# Shaping an antibody against a carrier domain

The surface this antibody covers combines helical side chains, many of them hydrophobic, with neighboring loops that carry acidic residues. It belongs to a carrier domain-containing protein from Pseudomonadota, and the binder is an Fv, a pair of heavy and light variable domains. All structures and outcomes here are computed rather than measured, with each swap's effect inferred from a prediction of the interface.

Target sequence: MDIPKELSSLLNEVLSLGGRASGFVAETPLLGSIPELDSMAVVTLITAMEERFGIVVDDDDIDGETFATFGSLAAFVQDKLGA

Starting Fv: VH: EVQLVESGGGLVQPGGSLRLSCAASGFTFSDYAMNWVRQAPGKGLEWVGEIKNKADSYTTHYAESVKGRFTISRDDSKNSLYLQMNSLKTEDTAVYYCARGHGIVGVERSPTYVFDPWGQGTTVTVSS VL: DIVMTQTPLSLSVTPGQPASISCKSSQSIILLKIFDLLNWVLQKPGQSPQRLIYEGSKLSSGVPDRFSGSGSGTDFTLKISRVEAEDVGVYYCMQNYDLYTFGQGTKLEIK

Binder residues carry H: for the heavy chain or L: for the light chain, and target residues have no prefix. Numbering runs sequentially along each chain and follows no antibody scheme. Each round makes one or more swaps in the template, the best design so far.

At the start, the light-chain loop CDR-L1 rests on the target through L:L32 to L:F35, while L:E55 in CDR-L2 hydrogen-bonds to S39.

## CDR-H3 and the polar patch at D38 and S39

Round 1. H:R109 lightly touches D38, M40, A41 and T44, H:P111 grazes D38, and L:E55 hydrogen-bonds to the backbone and side chain of S39. What does H:R109N + H:P111N + L:E55H do?

Prediction: Computed binding is about unchanged, and the template stays. H:N109 packs against D38, the backbones of H:S110 and H:N111 bond to it, and H:N111 also bonds to S39. L:H55, however, only brushes S39. Elsewhere, L:K33 gains a salt bridge with D60 and L:I34 leaves the target's L31. Gains and losses may cancel.

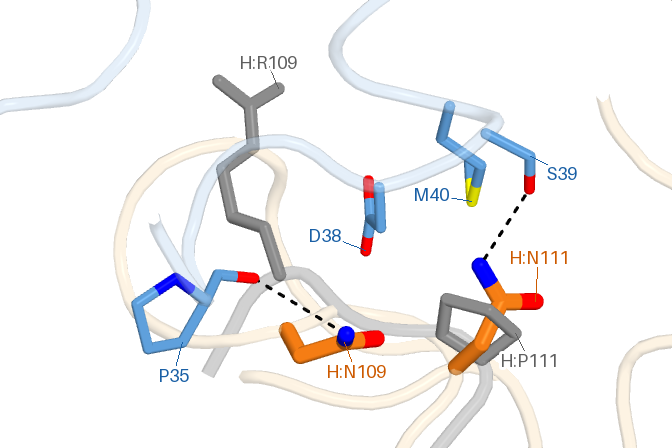
H:R109N + H:P111N near P35, D38, S39 and M40, with the old binder laid onto the new pose, old side chains gray, new ones orange and target residues blue. Dashes in these pictures mark polar contacts in a single prediction; some don't hold up in repeat predictions, and the text doesn't count them.

Round 2. H:T112 makes only faint contact with D38. How does H:T112N fare?

Prediction: Predicted affinity increases, and this design becomes the template. The asparagine lightly touches both D38 and S39. Its amide may suit this polar patch, though such faint contacts do not establish the cause.

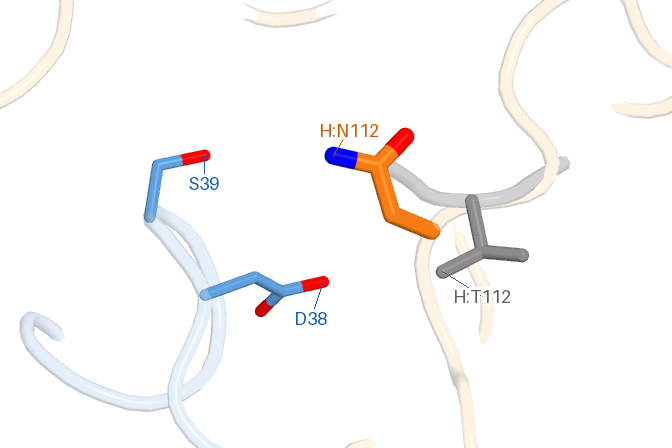
H:T112N beside D38 and S39.

Round 3. H:N112 grazes D38 and S39, while H:S110 and L:S57 have no lasting contact with the target. What follows from H:S110G + H:N112T + L:S57T?

Prediction: The variant scores below the template and is dropped. H:G110 brushes P35 and D38, and neither threonine engages the target. Reversing the previous swap is a likely contributor.

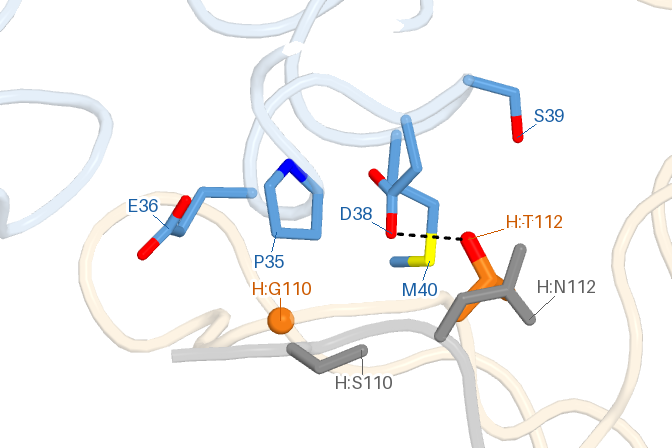
H:N112T + H:S110G near P35, E36, D38, S39 and M40.

Round 4. H:V107 just reaches S16. Does shortening it with H:V107A matter?

Prediction: The predicted effect is neutral, so valine stays. Alanine makes no consistent contact, which suggests that the touch on S16 contributes little.

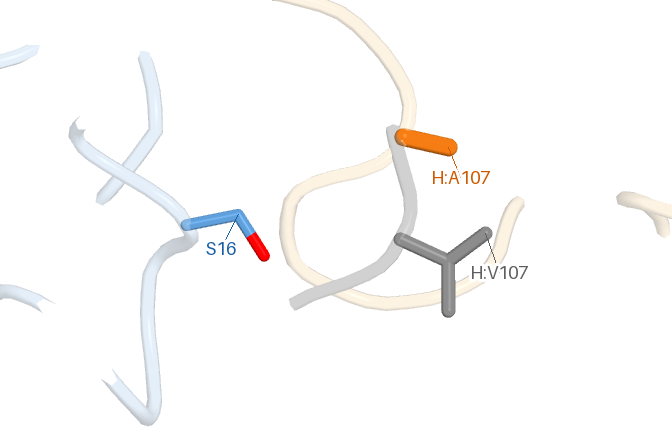
H:V107A with S16.

## The helix at S39, M40 and A41

Round 5. H:S110 has no regular partner on the target, and L:L37 skims S39. What about H:S110G + L:L37K?

Prediction: Computed binding goes down sharply, and the pair is discarded. The binder cannot be placed reliably, so there are no new contacts to read. Lysine may be hard to accommodate where leucine sat, but neither swap is tested alone.

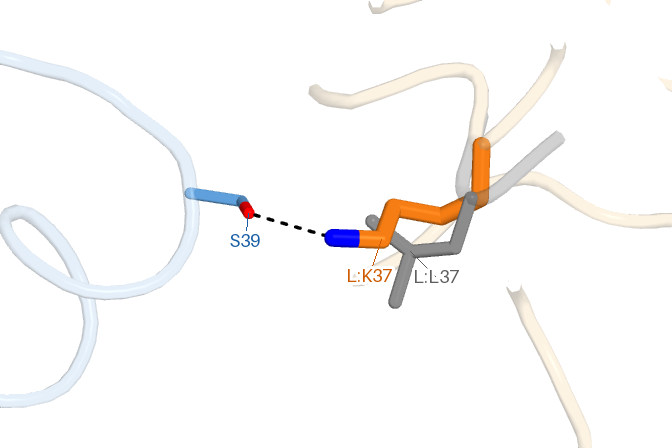
L:L37K with S39.

Round 6. H:V105 rests against M40 and A41, with L:L37 still at the edge of S39. How does H:V105L + L:L37T compare?

Prediction: It scores far below the template, which stays. Again the modelled complex is too uncertain to interpret. Both replacements of L:L37 accompany large losses, hinting that this leucine supports CDR-L1, although each comes with another swap.

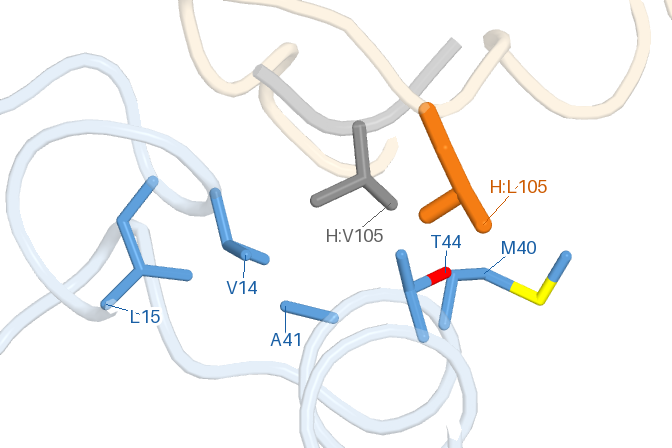
H:V105L shown with V14, L15, M40, A41 and T44.

Round 7. With H:V105 against M40 and A41, and H:R109 now brushing P35 and E36, what does H:V105F + H:R109N bring?

Prediction: The pair is computed to be unfavorable and is not kept. Phenylalanine retains M40 and A41 and adds T44, while H:N109 only grazes E36. The contacts do not clearly explain the loss, though a side chain larger than valine may fit awkwardly.

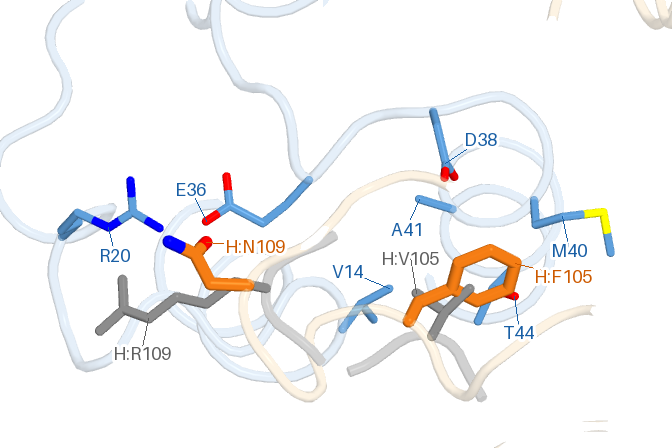
H:V105F + H:R109N among target residues including E36, M40, A41 and T44.

## The loop from P35 to D38 and its surroundings

Round 8. H:R109 lies loosely by P35 and E36, and H:P111 by D38. What happens with H:R109G + H:P111S?

Prediction: Computed binding goes up, and both swaps enter the template. H:G109 brushes P35, E36 and D38. The backbone of H:S111 now hydrogen-bonds to D38, as do the backbone and side chain of H:S110, while L:L32 leaves D59. Proline lacks a backbone NH, so replacing it plausibly supplies a donor for the aspartate, and glycine may help the loop turn toward it.

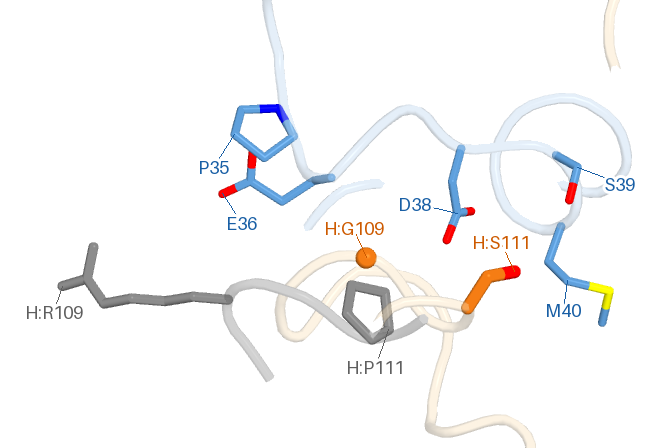
H:R109G + H:P111S near P35, E36, D38, S39 and M40, with the old binder laid onto the new pose.

Round 9. H:E108 has no stable contact, H:S111 bonds to D38 through its backbone, and L:L32 sits against I46 and I62. What is the effect of H:E108K + H:S111N + L:L32V?

Prediction: Predicted affinity decreases, leaving the template as it is. H:K108 grazes P35, H:N111 keeps the backbone bond and adds a bond to S39, and L:L31 also meets S39. L:V32 holds I62 but loses I46, and that lost hydrophobic packing may outweigh the additions.

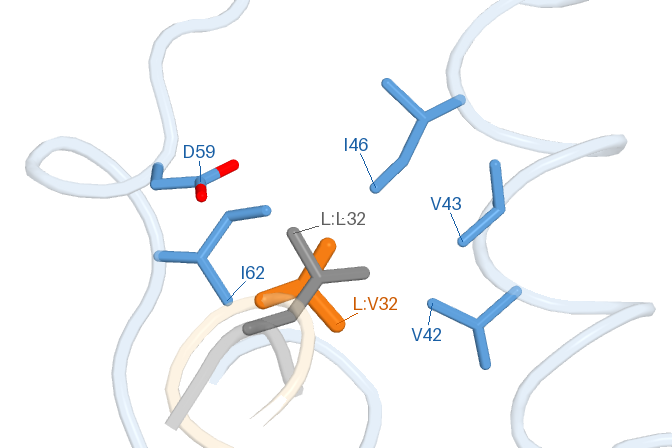
L:L32V with V42, V43, I46, D59 and I62.

Round 10. H:H102 and H:S110 both lean on M40, and the serine bonds to D38 through backbone and hydroxyl. Where does H:H102F + H:S110N land?

Prediction: It scores about level with the template and is not adopted. H:F102 still meets M40, but H:N110 only skims P35 and D38. New bonds to D38 from the H:S111 side chain and H:N112 backbone may compensate, along with L:L32 returning to D59.

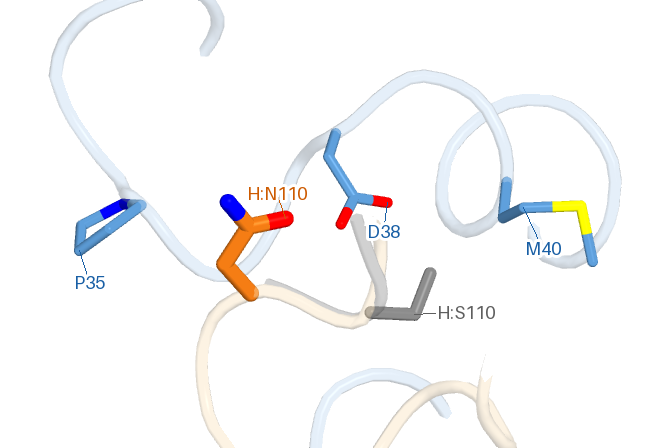
H:S110N near P35, D38 and M40.

Round 11. H:S110 engages D38 and M40, and L:F35 nestles among the target's L31, D38, S39 and V42. What does H:S110H + L:F35V do?

Prediction: The predicted effect is strongly negative, and both swaps are dropped. No dependable binding arrangement emerges. Valine may leave the aromatic ring's space unfilled, or histidine may crowd D38.

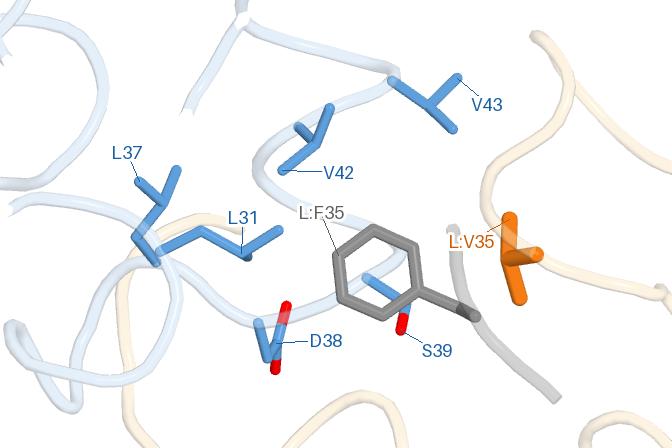
L:F35V with the target's L31, L37, D38, S39, V42 and V43.

Round 12. Neither H:N53 in CDR-H2 nor H:E108 holds a contact, whereas H:S110 bonds to D38 and rests on M40. How does H:N53Y + H:E108P + H:S110G fare?

Prediction: It scores above the template and replaces it. H:P108 packs against P35 and E36, H:G109 bonds backbone to backbone with P35, and H:G110 keeps the backbone bond to D38. H:Y53 brushes M40, H:S111 settles against D38 and L:L32 against V42, while L:E55 loses its bond to the S39 side chain. Proline followed by glycines may shape CDR-H3 to follow the target loop, though no swap can be credited alone.

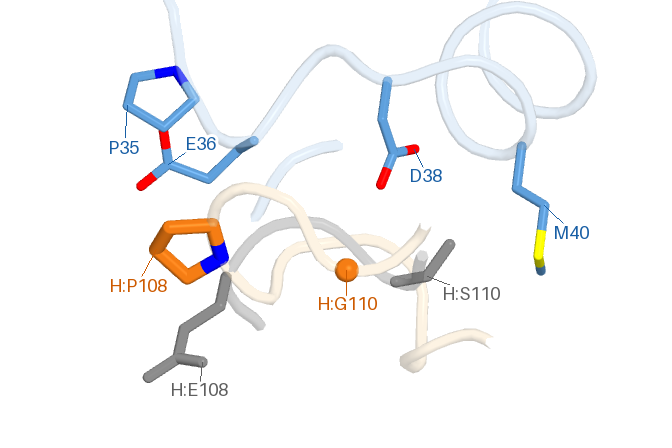
H:S110G + H:E108P beside P35, E36, D38 and M40.

Round 13. H:H102 contacts M40, and the backbone of H:G109 pairs with that of P35. What comes of H:H102M + H:G109Y?

Prediction: Computed binding goes down, so the template stands. Methionine keeps M40, but H:Y109 merely grazes P35 and E36. H:P108 leaves E36, H:G110 loses its bond to D38, and H:S111 no longer packs there, although the H:N112 backbone bonds to D38 and L:E55 to S39. A bulky replacement for glycine probably disturbs the close fit of the loops.

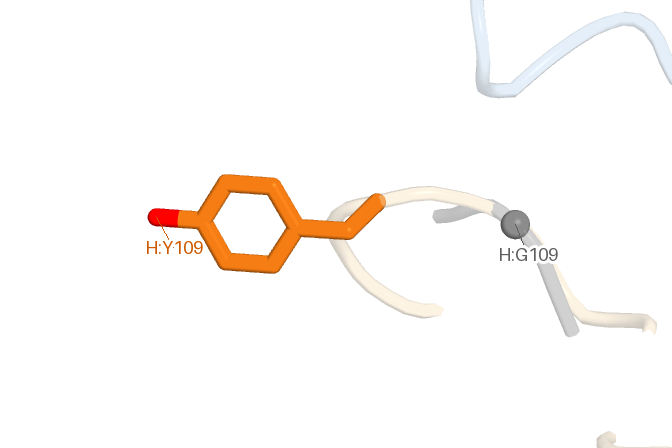
H:G109Y, with the old binder laid onto the new pose.

## CDR-L1 and the tip of CDR-H3

Round 14. H:S111 bonds to and packs against D38, L:L31 covers S39 and V43, and L:L32 covers V42, V43 and I46. What about H:S111N + L:L31E + L:L32N?

Prediction: The set is computed to be highly unfavorable and is discarded. L:E31 retains only V43, and L:N32 meets V42 and I62. H:N111 packs against D38 and M40 and keeps the backbone bond to D38, but the side-chain bond goes, as does the bond from H:G110. Polar groups likely pay a price for shedding water against this hydrophobic surface.

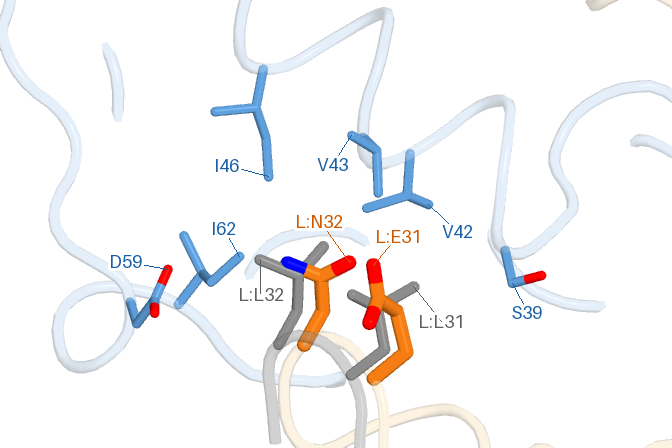
L:L32N + L:L31E with S39, V42, V43, I46, D59 and I62.

Round 15. H:G106 lightly touches L15 and E36, and H:G109 bonds to the P35 backbone. How does H:G106R + H:G109V compare?

Prediction: Predicted affinity decreases steeply, and neither swap is kept. The H:R106 backbone bonds to S16, while H:V109 rests on P35 without the hydrogen bond. H:V105 loses M40, H:P108 loses E36, L:L32 trades V42 for D59, and L:E55 regains its bond to S39. Adding side chains at these glycines may distort the loop.

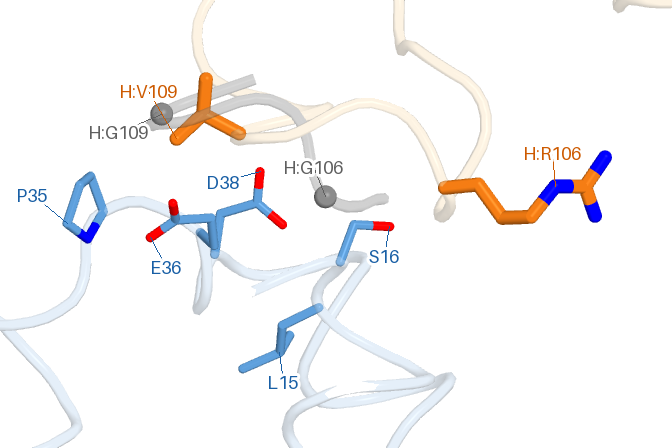
H:G109V + H:G106R near L15, S16, P35, E36 and D38.

Round 16. L:F35 lies against the target's L31, S39 and V42. What does L:F35T do alone?

Prediction: It scores far below the template, so phenylalanine stays. Threonine reaches only S39, and a restored bond from L:E55 to S39 does not compensate. The ring appears to bridge hydrophobic side chains that a short residue cannot, consistent with valine in round 11.

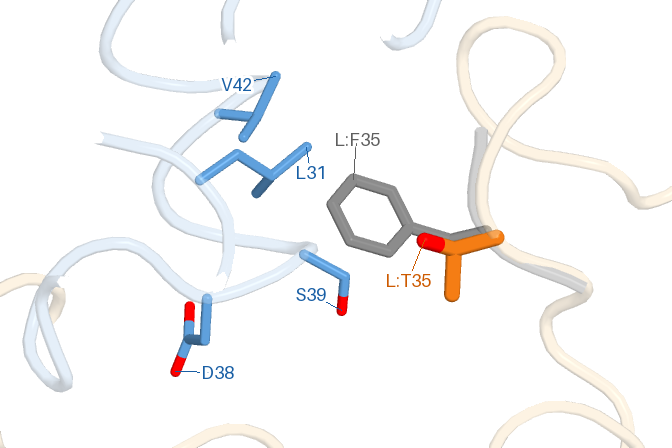
L:F35T with the target's L31, D38, S39 and V42.

Round 17. L:I30 and L:D36 flank the contacting stretch of CDR-L1 without engaging the target themselves. What follows from L:I30L + L:D36N?

Prediction: The predicted effect is positive, and both swaps are kept. Neither new residue makes a lasting contact, so contacts do not explain the gain. Removing a negative charge near an acidic target may help, as may a change in loop shape.

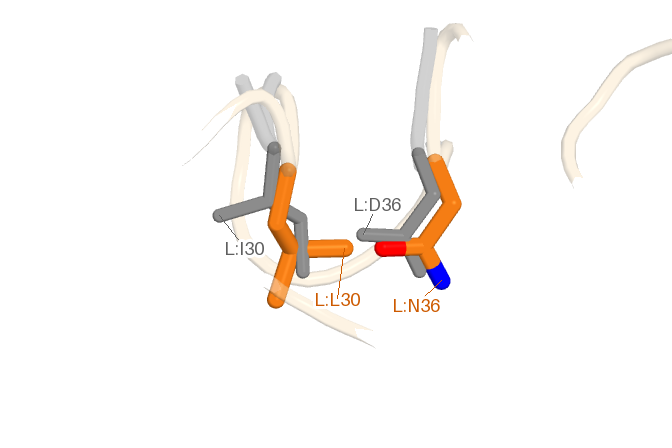
A close-up of L:I30L + L:D36N.

## The whole interface

The round 17 design is the best overall, scoring far above the start with a confidently predicted interface. It carries H:N53Y + H:E108P + H:R109G + H:S110G + H:P111S + H:T112N + L:I30L + L:D36N.

Final Fv: VH: EVQLVESGGGLVQPGGSLRLSCAASGFTFSDYAMNWVRQAPGKGLEWVGEIKYKADSYTTHYAESVKGRFTISRDDSKNSLYLQMNSLKTEDTAVYYCARGHGIVGVPGGSNYVFDPWGQGTTVTVSS VL: DIVMTQTPLSLSVTPGQPASISCKSSQSILLLKIFNLLNWVLQKPGQSPQRLIYEGSKLSSGVPDRFSGSGSGTDFTLKISRVEAEDVGVYYCMQNYDLYTFGQGTKLEIK

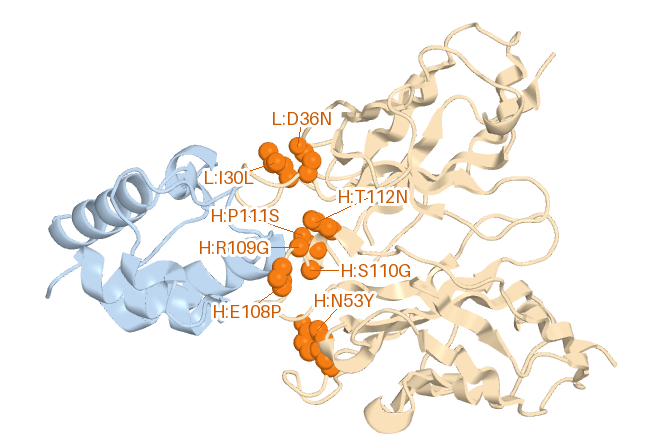
The final complex, with the target pale blue, the binder pale orange and side chains that differ from the start as orange spheres.

Along P35 to D38, the predictions favor a CDR-H3 that brings its backbone close. H:P108 rests on E36, H:G109 bonds to P35, and the small H:G110 and H:S111 offer backbone hydrogen bonds to D38. Asparagine is favored over threonine at H:112. Nearby, H:H102 covers M40 and the compact H:V105 covers M40 and A41.

On CDR-L1, they favor hydrophobic side chains: L:L31 and L:L32 over V42, V43 and I46, and most clearly the large ring of L:F35 between the target's L31 and V42. L:I34 packs against D63, G64 and F67, and L:K33 forms a salt bridge with D60, though neither position is varied.

The predictions argue most directly against shrinking L:F35. From combined swaps, and so less certainly, they also disfavor polar replacements for the leucines at L:31, L:32 and L:37, and added bulk at H:V105, H:G106 or H:G109.